Client: Which surface of the target does the binder cover?

Consultant: A helical patch with acidic, polar and hydrophobic side chains, on a sigma-70 family RNA polymerase sigma factor from Propionibacteriaceae. The sequence may represent just one domain. Every structure and effect on binding we discuss is a computed estimate, plausible but not measured.

Client: Here is the target: MDDEAFVALAEELQPRLSRTAWGLSGEVELARDLVQETLVRAYQHRSRVGRARSPEAYVRTILLNLWRSQLRGRRELLTSQVHDAPHRDDLHLERAALLEALAGLSNQQRMIVVLRHIDDLPVKQVADLVGCSEQTVTTQDARALARLRLRTDLADLLEE

And the starting binder: SSISLFELYFSFRYLIRKLQKKADDSDDDDDDEFIKIATIVYLIFSILLFIEAKKTGNWRVFRFLFKQMTELFFSFLRRVLR

Predicted structure:
Amino acid sequence: MDDEAFVALAEELQPRLSRTAWGLSGEVELARDLVQETLVRAYQHRSRVGRARSPEAYVRTILLNLWRSQLRGRRELLTSQVHDAPHRDDLHLERAALLEALAGLSNQQRMIVVLRHIDDLPVKQVADLVGCSEQTVTTQDARALARLRLRTDLADLLEE
Amino acid sequence: SSISLFELYFSFRYLIRKLQKKADDSDDDDDDEFIKIATIVYLIFSILLFIEAKKTGNWRVFRFLFKQMTELFFSFLRRVLR
């Protein structure tokens, strides 16, 4: 894959990768860092990206692997750090409530919810990206959604 | 033989991240010096990137990498100025 073809792919993917990274991290600067590092790694492996059946899926795998590695390196659990990240922008109370609800999920559940419902990916693709069975995706998605629904105070913030 | 646009970007990224680590380890008295160094590095690499893009005609690659360089530079400034 030559540099111009890589840039075309990167420009197409960058907004989608940014949504995924923001949903995972809950923090704008960390999400930016994740996306930039993902694109650096994708470029380093650009011949493999160019030969992949789905270059987008390959690049998302890089993003998810970097996210997992970052969790290990930081030694911080997701539940504690998401609460400390939000900007004091009053316009974004609905976004803060959503991010707080996601912080109550396990890392696997968060990845599944983000990929299924923010990125709108099918179960089979999510299973491949997360590295689990389709049944695990379906089960954990249902558990995660049930946990989110028990947070009825967040549902009240999102009402008309 | 010319340096590729991506090689210039990677060199810039390496220097800015290394400078960020040094700034994080230092007290506030050095912040102005770190900002001056980062600005000089950003300007030099912006010029080098433009020169190489002009040689190769790869203006789409230039626009993309210049955007990434600029984002890294402003991220550096935001972190130091906190």
């Amino acid at each position: 894959m030559d540099d111009e073809a890589f840039v075309a792919l990167a420009e197409e993917l960058q907004p989608r990768l940014s949504r995924t990274a923001w949903g995972l991290s809950g923090e704008v600067e960390l999400a930016r860092d994740l996306v930039q590092e993902t694109l650096v790694r994708a470029y380093q492996h650009r011949s493999r990206v160019g030969r992949a059946r789905s270059p987008e899926a390959y690049v998302r795998t890089i993003l998810l692997n970097l996210w997992r590695s970052q969790l290990r390196g930081r030694r911080e659990l997701l539940t504690s750090q998401v609460h400390d990240a939000p900007h004091r922008d009053d316009l974004h109370l609905e976004r803060a409530a959503l991010l707080e609800a996601l912080a109550g999920l396990s890392n696997q559940q968060r990845m599944i919810v983000v990929l299924r419902h923010i990125d709108d990916l099918p179960v089979k693709q999510v299973a491949d990206l997360v590295g689990c069975s389709e049944q695990t995706v379906t089960t954990q998605d249902a558990r995660a959604l049930a946990r989110l629904r028990l947070r009825t105070d967040l549902a009240d913030l999102l009402e008309e | 033989s010319s340096i590729s646009l991506f090689e210039l970007y990677f060199s810039f990224r390496y220097l800015i991240r290394k400078l960020q680590k040094k700034a994080d380890d230092s007290d506030d008295d050095d912040d102005d010096e770190f900002i001056k160094i980062a600005t000089i590095v950003y300007l030099i690499f912006s010029i080098l990137l433009f020169i190489e893009a002009k040689k190769t005609g790869n203006w789409r690659v230039f626009r993309f990498l210049f955007k990434q360089m600029t984002e890294l530079f402003f991220s550096f400034l935001r972190r130091v100025l906190r």

The first candidate carries p.Leu72Ile. How does it do?

Consultant: It is a poorer predicted binder. The change moves a side-chain branch closer to the backbone in the binder's third helix. Neither this candidate nor the start can be placed reliably on the target, so contacts offer no explanation. The start remains the running best.

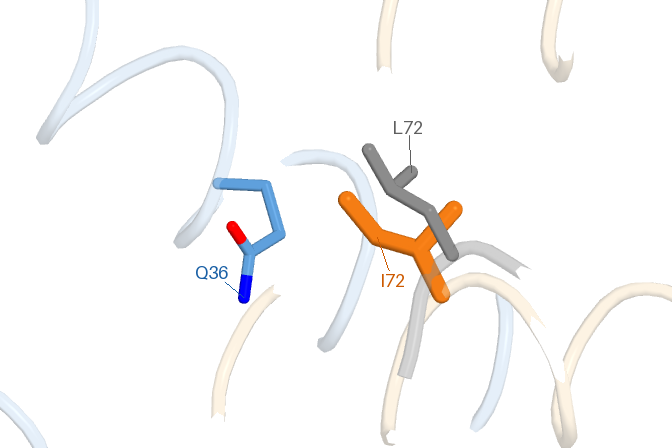
The p.Leu72Ile change near target Gln36, with the old side chain in gray, the new one in orange and the target in blue. Each close-up shows one of several predicted models, with close polar atoms joined by dashes; the discussion ignores those that don't recur across predictions.

Client: What about p.Asn58Gln/p.Phe74Gly?

Consultant: That pair is expected to enhance affinity, and it becomes the running best. The binder now has a credible position on the target. Its Gln58, in a loop, only grazes target Asp3 and Glu4, while Gly74 in the third helix makes no lasting contact. Removing a bulky ring might let the helices settle differently, but the changes come together, so neither can take the credit.

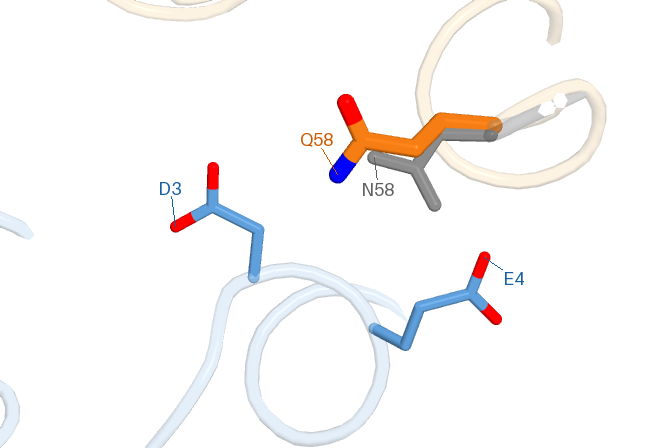
The p.Asn58Gln change with target Asp3 and Glu4.

Client: And adding p.Val61Tyr/p.Gln68Asn to that?

Consultant: The result is expected to be a much weaker binder. Both positions are in the third helix. In the running best, Val61 rests against target Asp3, Glu4 and Val7, and Gln68 hydrogen-bonds to target Gln14 and, through a backbone contact, to Gln36. The candidate has no dependable placement. Tyrosine may be too large for the valine's space, or asparagine too short to reach the glutamine's partners, or both.

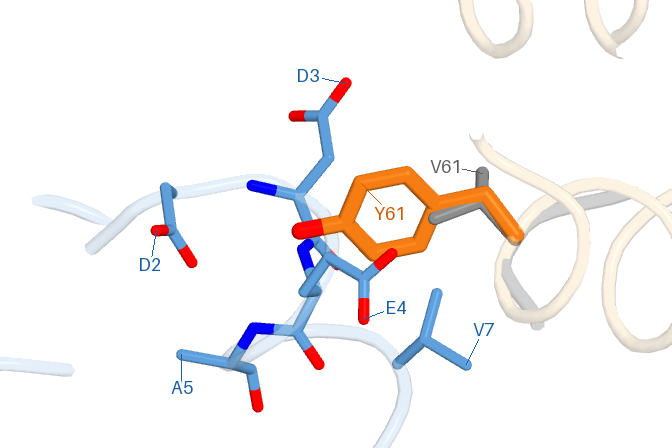
The p.Val61Tyr variant laid onto the earlier design's pose, with target Asp2, Asp3, Glu4, Ala5 and Val7.

Client: How does p.Arg60Ile/p.Arg78Met fare?

Consultant: It is predicted to be severely damaging. The binder's Arg60 lies against target Val7 and Ala8 and forms a salt bridge with Glu11. Further along the third helix, Arg78 pairs with target Glu29, though it also sits near the like charge of Arg32. With both replaced, the binding position becomes uncertain. Hydrophobic side chains cannot form those salt bridges, which is a likely cause, although the two losses can't be separated.

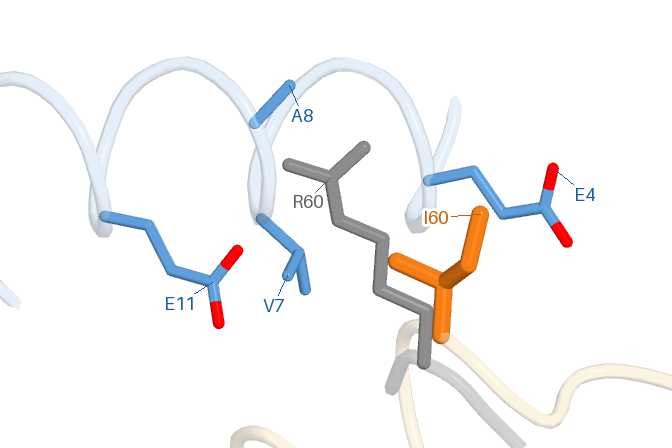
The p.Arg60Ile change with target Glu4, Val7, Ala8 and Glu11.

Client: What does p.Arg13Thr do?

Consultant: It is expected to reduce affinity. From the binder's first helix, Arg13 hydrogen-bonds to target Gln36, pairs with Glu37 and leans on Val40. Threonine, short and uncharged, just brushes Gln36. The binder also loses the salt bridge from Arg17 to target Asp33 and the backbone hydrogen bond between Gln68 and target Gln36. Its Arg79 picks up Asp33, but that apparently does not compensate.

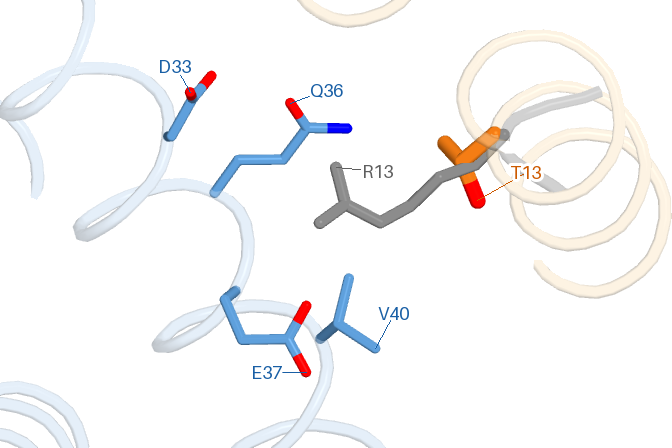
The p.Arg13Thr change with target Asp33, Gln36, Glu37 and Val40.

Client: Next is p.Tyr9Phe/p.Gln20Leu.

Consultant: This is a better predicted binder and the new running best. Both changes are in the first helix. Tyr9 hydrogen-bonds to target Gln36, whereas Phe9, lacking the hydroxyl, sits against that residue, so the bond seems dispensable. Position 20 has no persistent target contact before or after, though leucine may support the helix. Either change could be responsible.

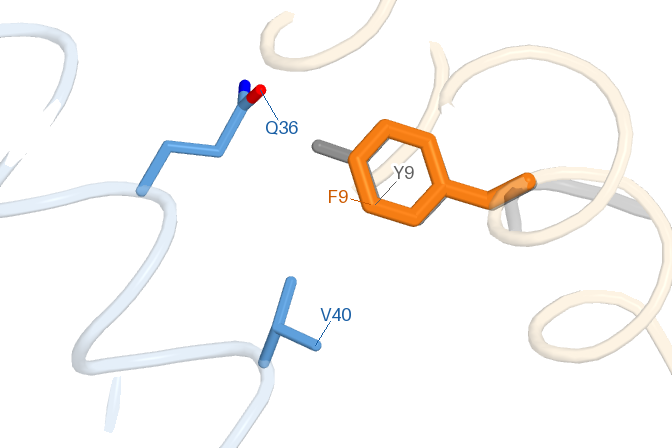
The p.Tyr9Phe change with target Gln36 and Val40.

Client: With those in place, how is p.Arg13Tyr/p.Leu72Ile?

Consultant: The prediction is for a weaker binder. Tyr13 lies against target Val40 and hydrogen-bonds to Glu37, but gives up the arginine's salt bridge and its hold on Gln36. Ile72 presses on target Gln36, which the leucine scarcely reaches, and the binder's Phe9 contact and Gln68 backbone bond with that residue disappear. Binder Arg17 switches from target Asp33 to Glu37, while Arg79 takes Asp33. Both changes plausibly disturb the same small area.

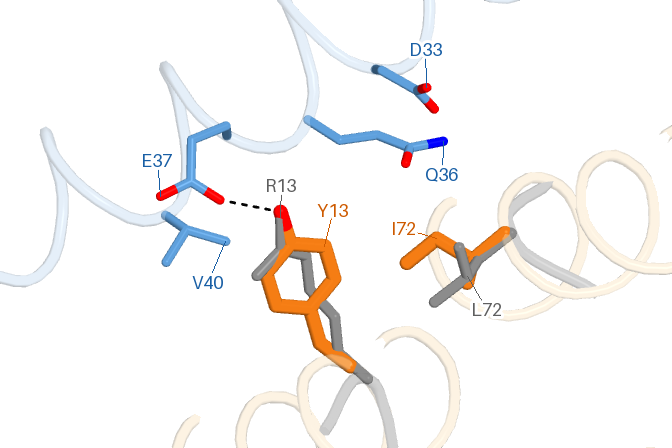
The p.Arg13Tyr/p.Leu72Ile changes with target Asp33, Gln36, Glu37 and Val40.

Client: And p.Arg13Gln by itself?

Consultant: Affinity is expected to fall sharply. In place of the arginine's contacts with target Gln36 and Glu37, there is no trustworthy binding arrangement at all. Glutamine can hydrogen-bond, but like threonine and tyrosine it has no positive charge, which suggests that polarity alone is not enough here. The contacts don't explain why it fares worse than threonine.

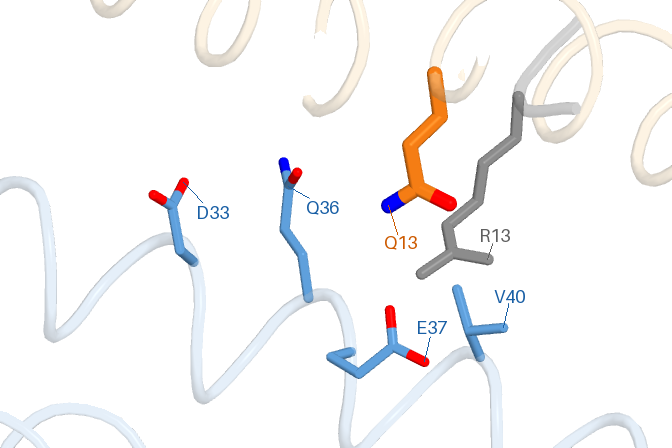
The p.Arg13Gln change with target Asp33, Gln36, Glu37 and Val40.

Client: What happens with p.Lys22Glu/p.Leu72Ile?

Consultant: You get a poorer predicted binder. The charge reversal at position 22, in the first helix, involves no stable target contact. Ile72 again moves against target Gln36, and the Phe9 contact and Gln68 backbone bond there are lost. Target Asp33 again trades binder Arg17 for Arg79. The recurring pattern points toward Ile72, without isolating it.

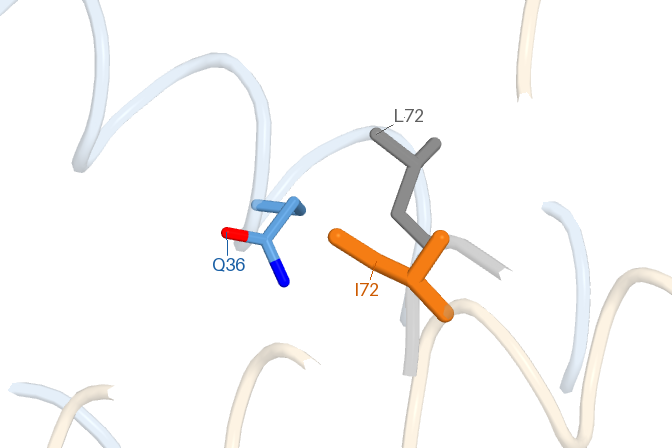
The p.Leu72Ile change, made alongside p.Lys22Glu, with target Gln36.

Client: And p.Asp27Gly/p.Leu72Ile?

Consultant: That too is expected to reduce affinity. Position 27 is in a binder loop and does not engage the target as either aspartate or glycine. At the interface, the same contacts are gained and lost as in the previous candidate, around target Gln36 and Asp33.

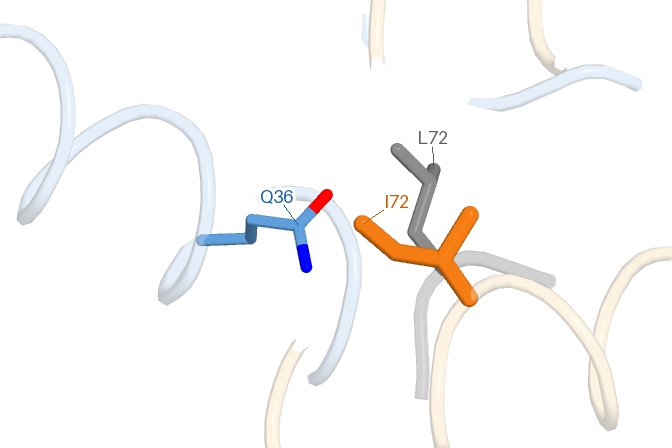
The p.Leu72Ile change, made alongside p.Asp27Gly, with target Gln36.

Client: What does p.Leu72Ile do alone on this running best?

Consultant: It is predicted to be strongly damaging. Ile72 lies against target Gln36 and binder Arg79 gains a salt bridge to Asp33, but Phe9's packing and Gln68's backbone bond to Gln36 vanish. With no other change present, I infer that isoleucine's shape interferes with how its neighbors meet Gln36. Why the paired versions suffer less isn't clear from the contacts.

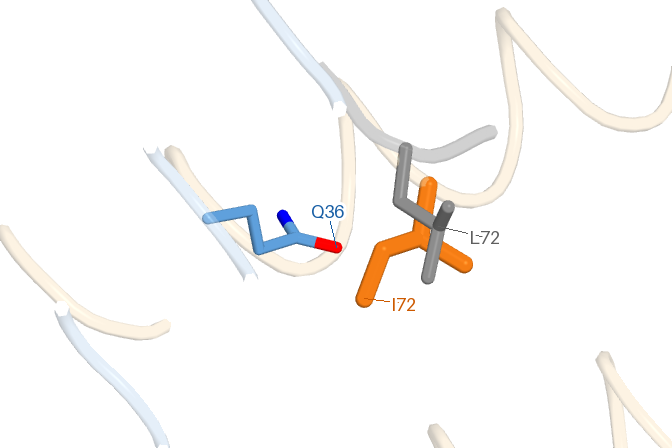
The lone p.Leu72Ile change with target Gln36.

Client: How about p.Ser2Gly?

Consultant: It is predicted to be advantageous, and it joins the running best. Position 2 is in the loop at the binder's N-terminus, and neither residue keeps in contact with the target. Glycine allows more backbone freedom, but no contact of its own accounts for the gain.

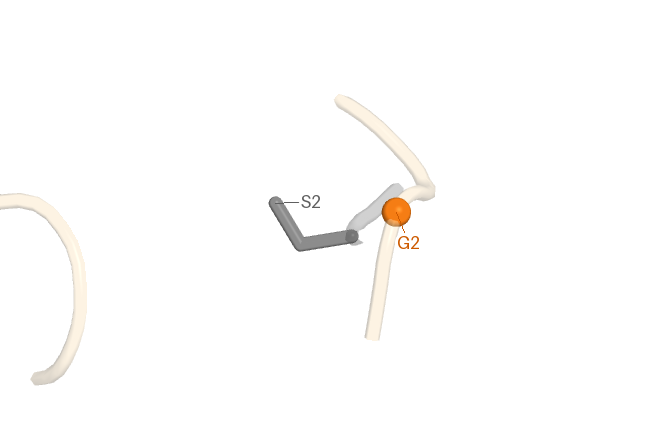
The p.Ser2Gly change, with no target residue close enough to be drawn.

Client: Then p.Arg13Met/p.Arg60His?

Consultant: This is a far poorer predicted binder. In the running best, Arg13 pairs with both target Asp33 and Glu37 and contacts Gln36 and Val40. Methionine retains only the Val40 packing. His60 lies against target Val7 and Glu11 and hydrogen-bonds to Glu4 and Glu11, but the salt bridge is gone.

The binder shifts, losing the Phe9 contact and Gln68 backbone bond to target Gln36, while its Arg17 moves from Asp33 to Glu37 and Arg79 takes Asp33. Packing and hydrogen bonds seem an inadequate substitute for the charges, though each change's share is unknown.

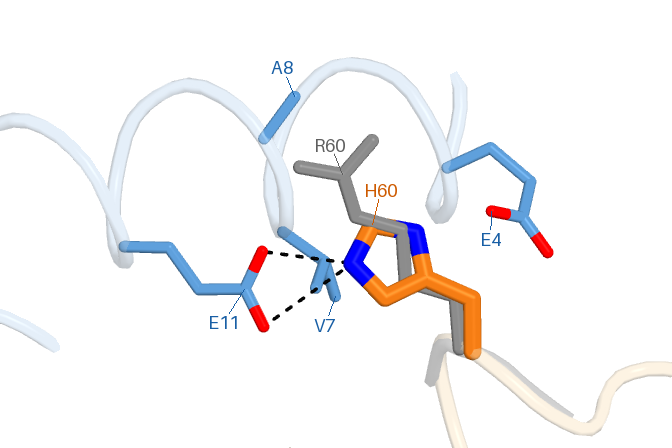
The p.Arg60His change with target Glu4, Val7, Ala8 and Glu11.

Client: And p.Leu72Ile now that Gly2 is present?

Consultant: Once again, it is expected to be a much weaker binder. Ile72 makes closer contact with target Gln36 than leucine does, the binder shifts, and both Phe9 and Arg13 stop packing against Gln36. Binder Arg79 replaces Arg17 at target Asp33. One added contact appears to come at the expense of more useful ones.

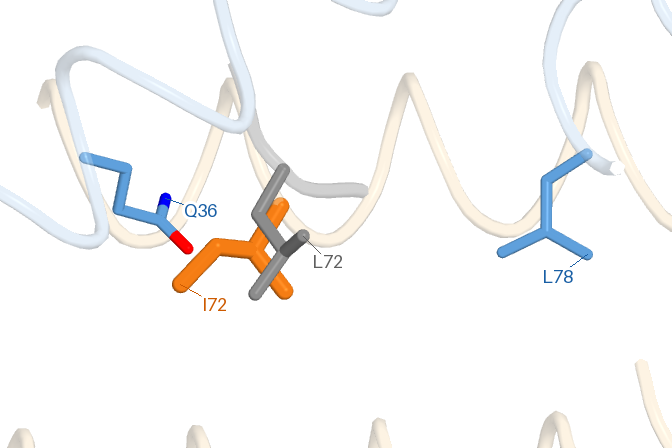
The p.Leu72Ile change with target Gln36 and Leu78.

Client: What is the verdict on p.Glu52Arg?

Consultant: It is expected to enhance affinity, so it is carried forward. Position 52 is in the binder's second helix, with no sustained target contact either way. A more positive binder might suit this acidic surface, or the fold might benefit, but the contacts don't settle it.

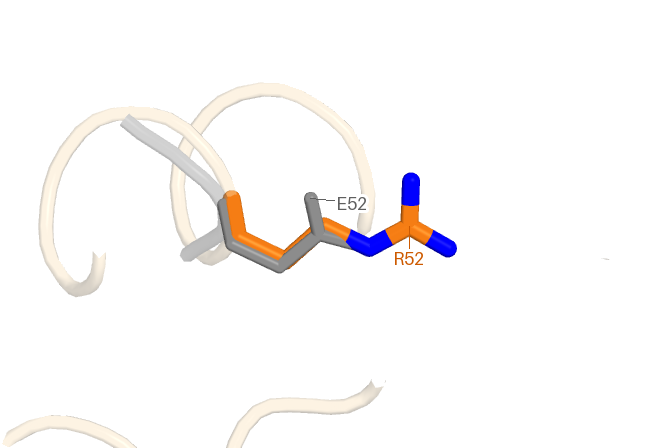
The p.Glu52Arg change, with no target residue close enough to be drawn.

Client: And p.Arg60Trp/p.Leu72Lys?

Consultant: The pair is predicted to be highly damaging. Arg60's packing on target Val7 and Ala8, its salt bridge to Glu11 and Leu72's light touch on Gln36 give way to a complex with no reliable arrangement. Tryptophan cannot pair with Glu11 as arginine does, and lysine puts a charge in a hydrophobic residue's place. Either could be the cause.

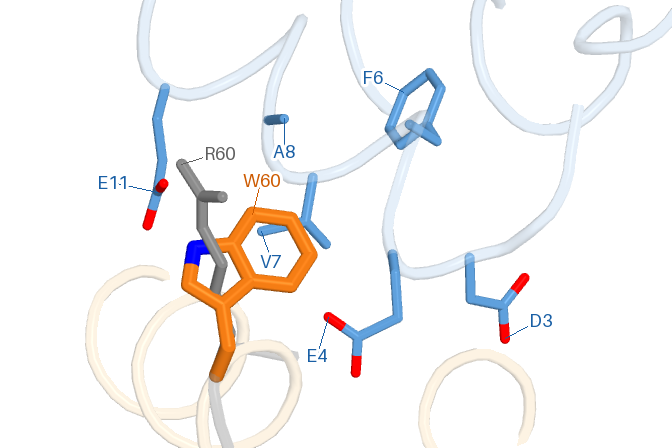
The p.Arg60Trp variant laid onto the earlier design's pose, with target Asp3, Glu4, Phe6, Val7, Ala8 and Glu11.

Client: Which design comes out best overall?

Consultant: The one carrying p.Ser2Gly/p.Tyr9Phe/p.Gln20Leu/p.Glu52Arg/p.Asn58Gln/p.Phe74Gly. It is a far better predicted binder than the start, and its interface is modelled with confidence.

Its sequence is: SGISLFELFFSFRYLIRKLLKKADDSDDDDDDEFIKIATIVYLIFSILLFIRAKKTGQWRVFRFLFKQMTELFGSFLRRVLR

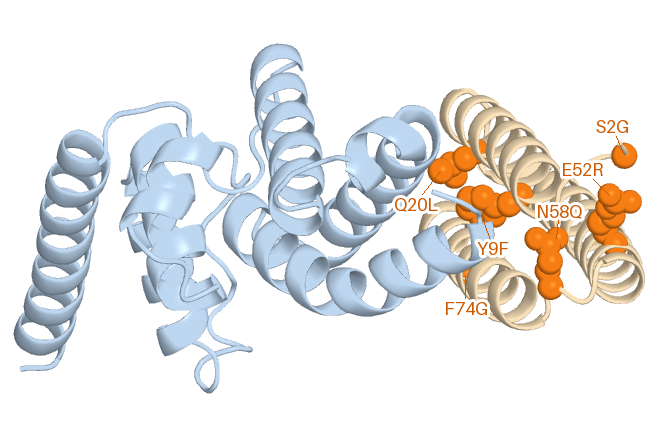
The whole final complex, with the target in pale blue, the binder in pale orange and the side chains that differ from the start as orange spheres.

Client: So what does this target want from a binder?

Consultant: The predictions favor a hydrophobic center flanked by arginines, presented by the binder's first and third helices. Binder Phe6, Phe10, Val61 and Phe64 together cover target Phe6, Val7, Ala10, Val40 and Tyr43. Of those binder positions only 61 is varied, and only in a pair, so their roles rest mainly on the modelled structure.

Arginine is favored at binder position 13, where it reaches target Glu37, Gln36 and Val40. Arg60 facing target Glu11 and Arg78 facing Glu29 also look worth keeping, though the evidence comes from paired changes. For polar contacts, the predictions support Gln68 bonding to target Gln14 and Gln36, and Ser75 bonding to Glu29.

Around target Gln36, they favor Phe9 lying against it and Leu72 staying at its edge. They argue against isoleucine at 72, against uncharged replacements for the interface arginines and, less certainly, against enlarging Val61 or shortening Gln68. Positions outside the contact surface also deserve attention, since Gly2 and Arg52 each improve predicted binding without a steady contact to the target.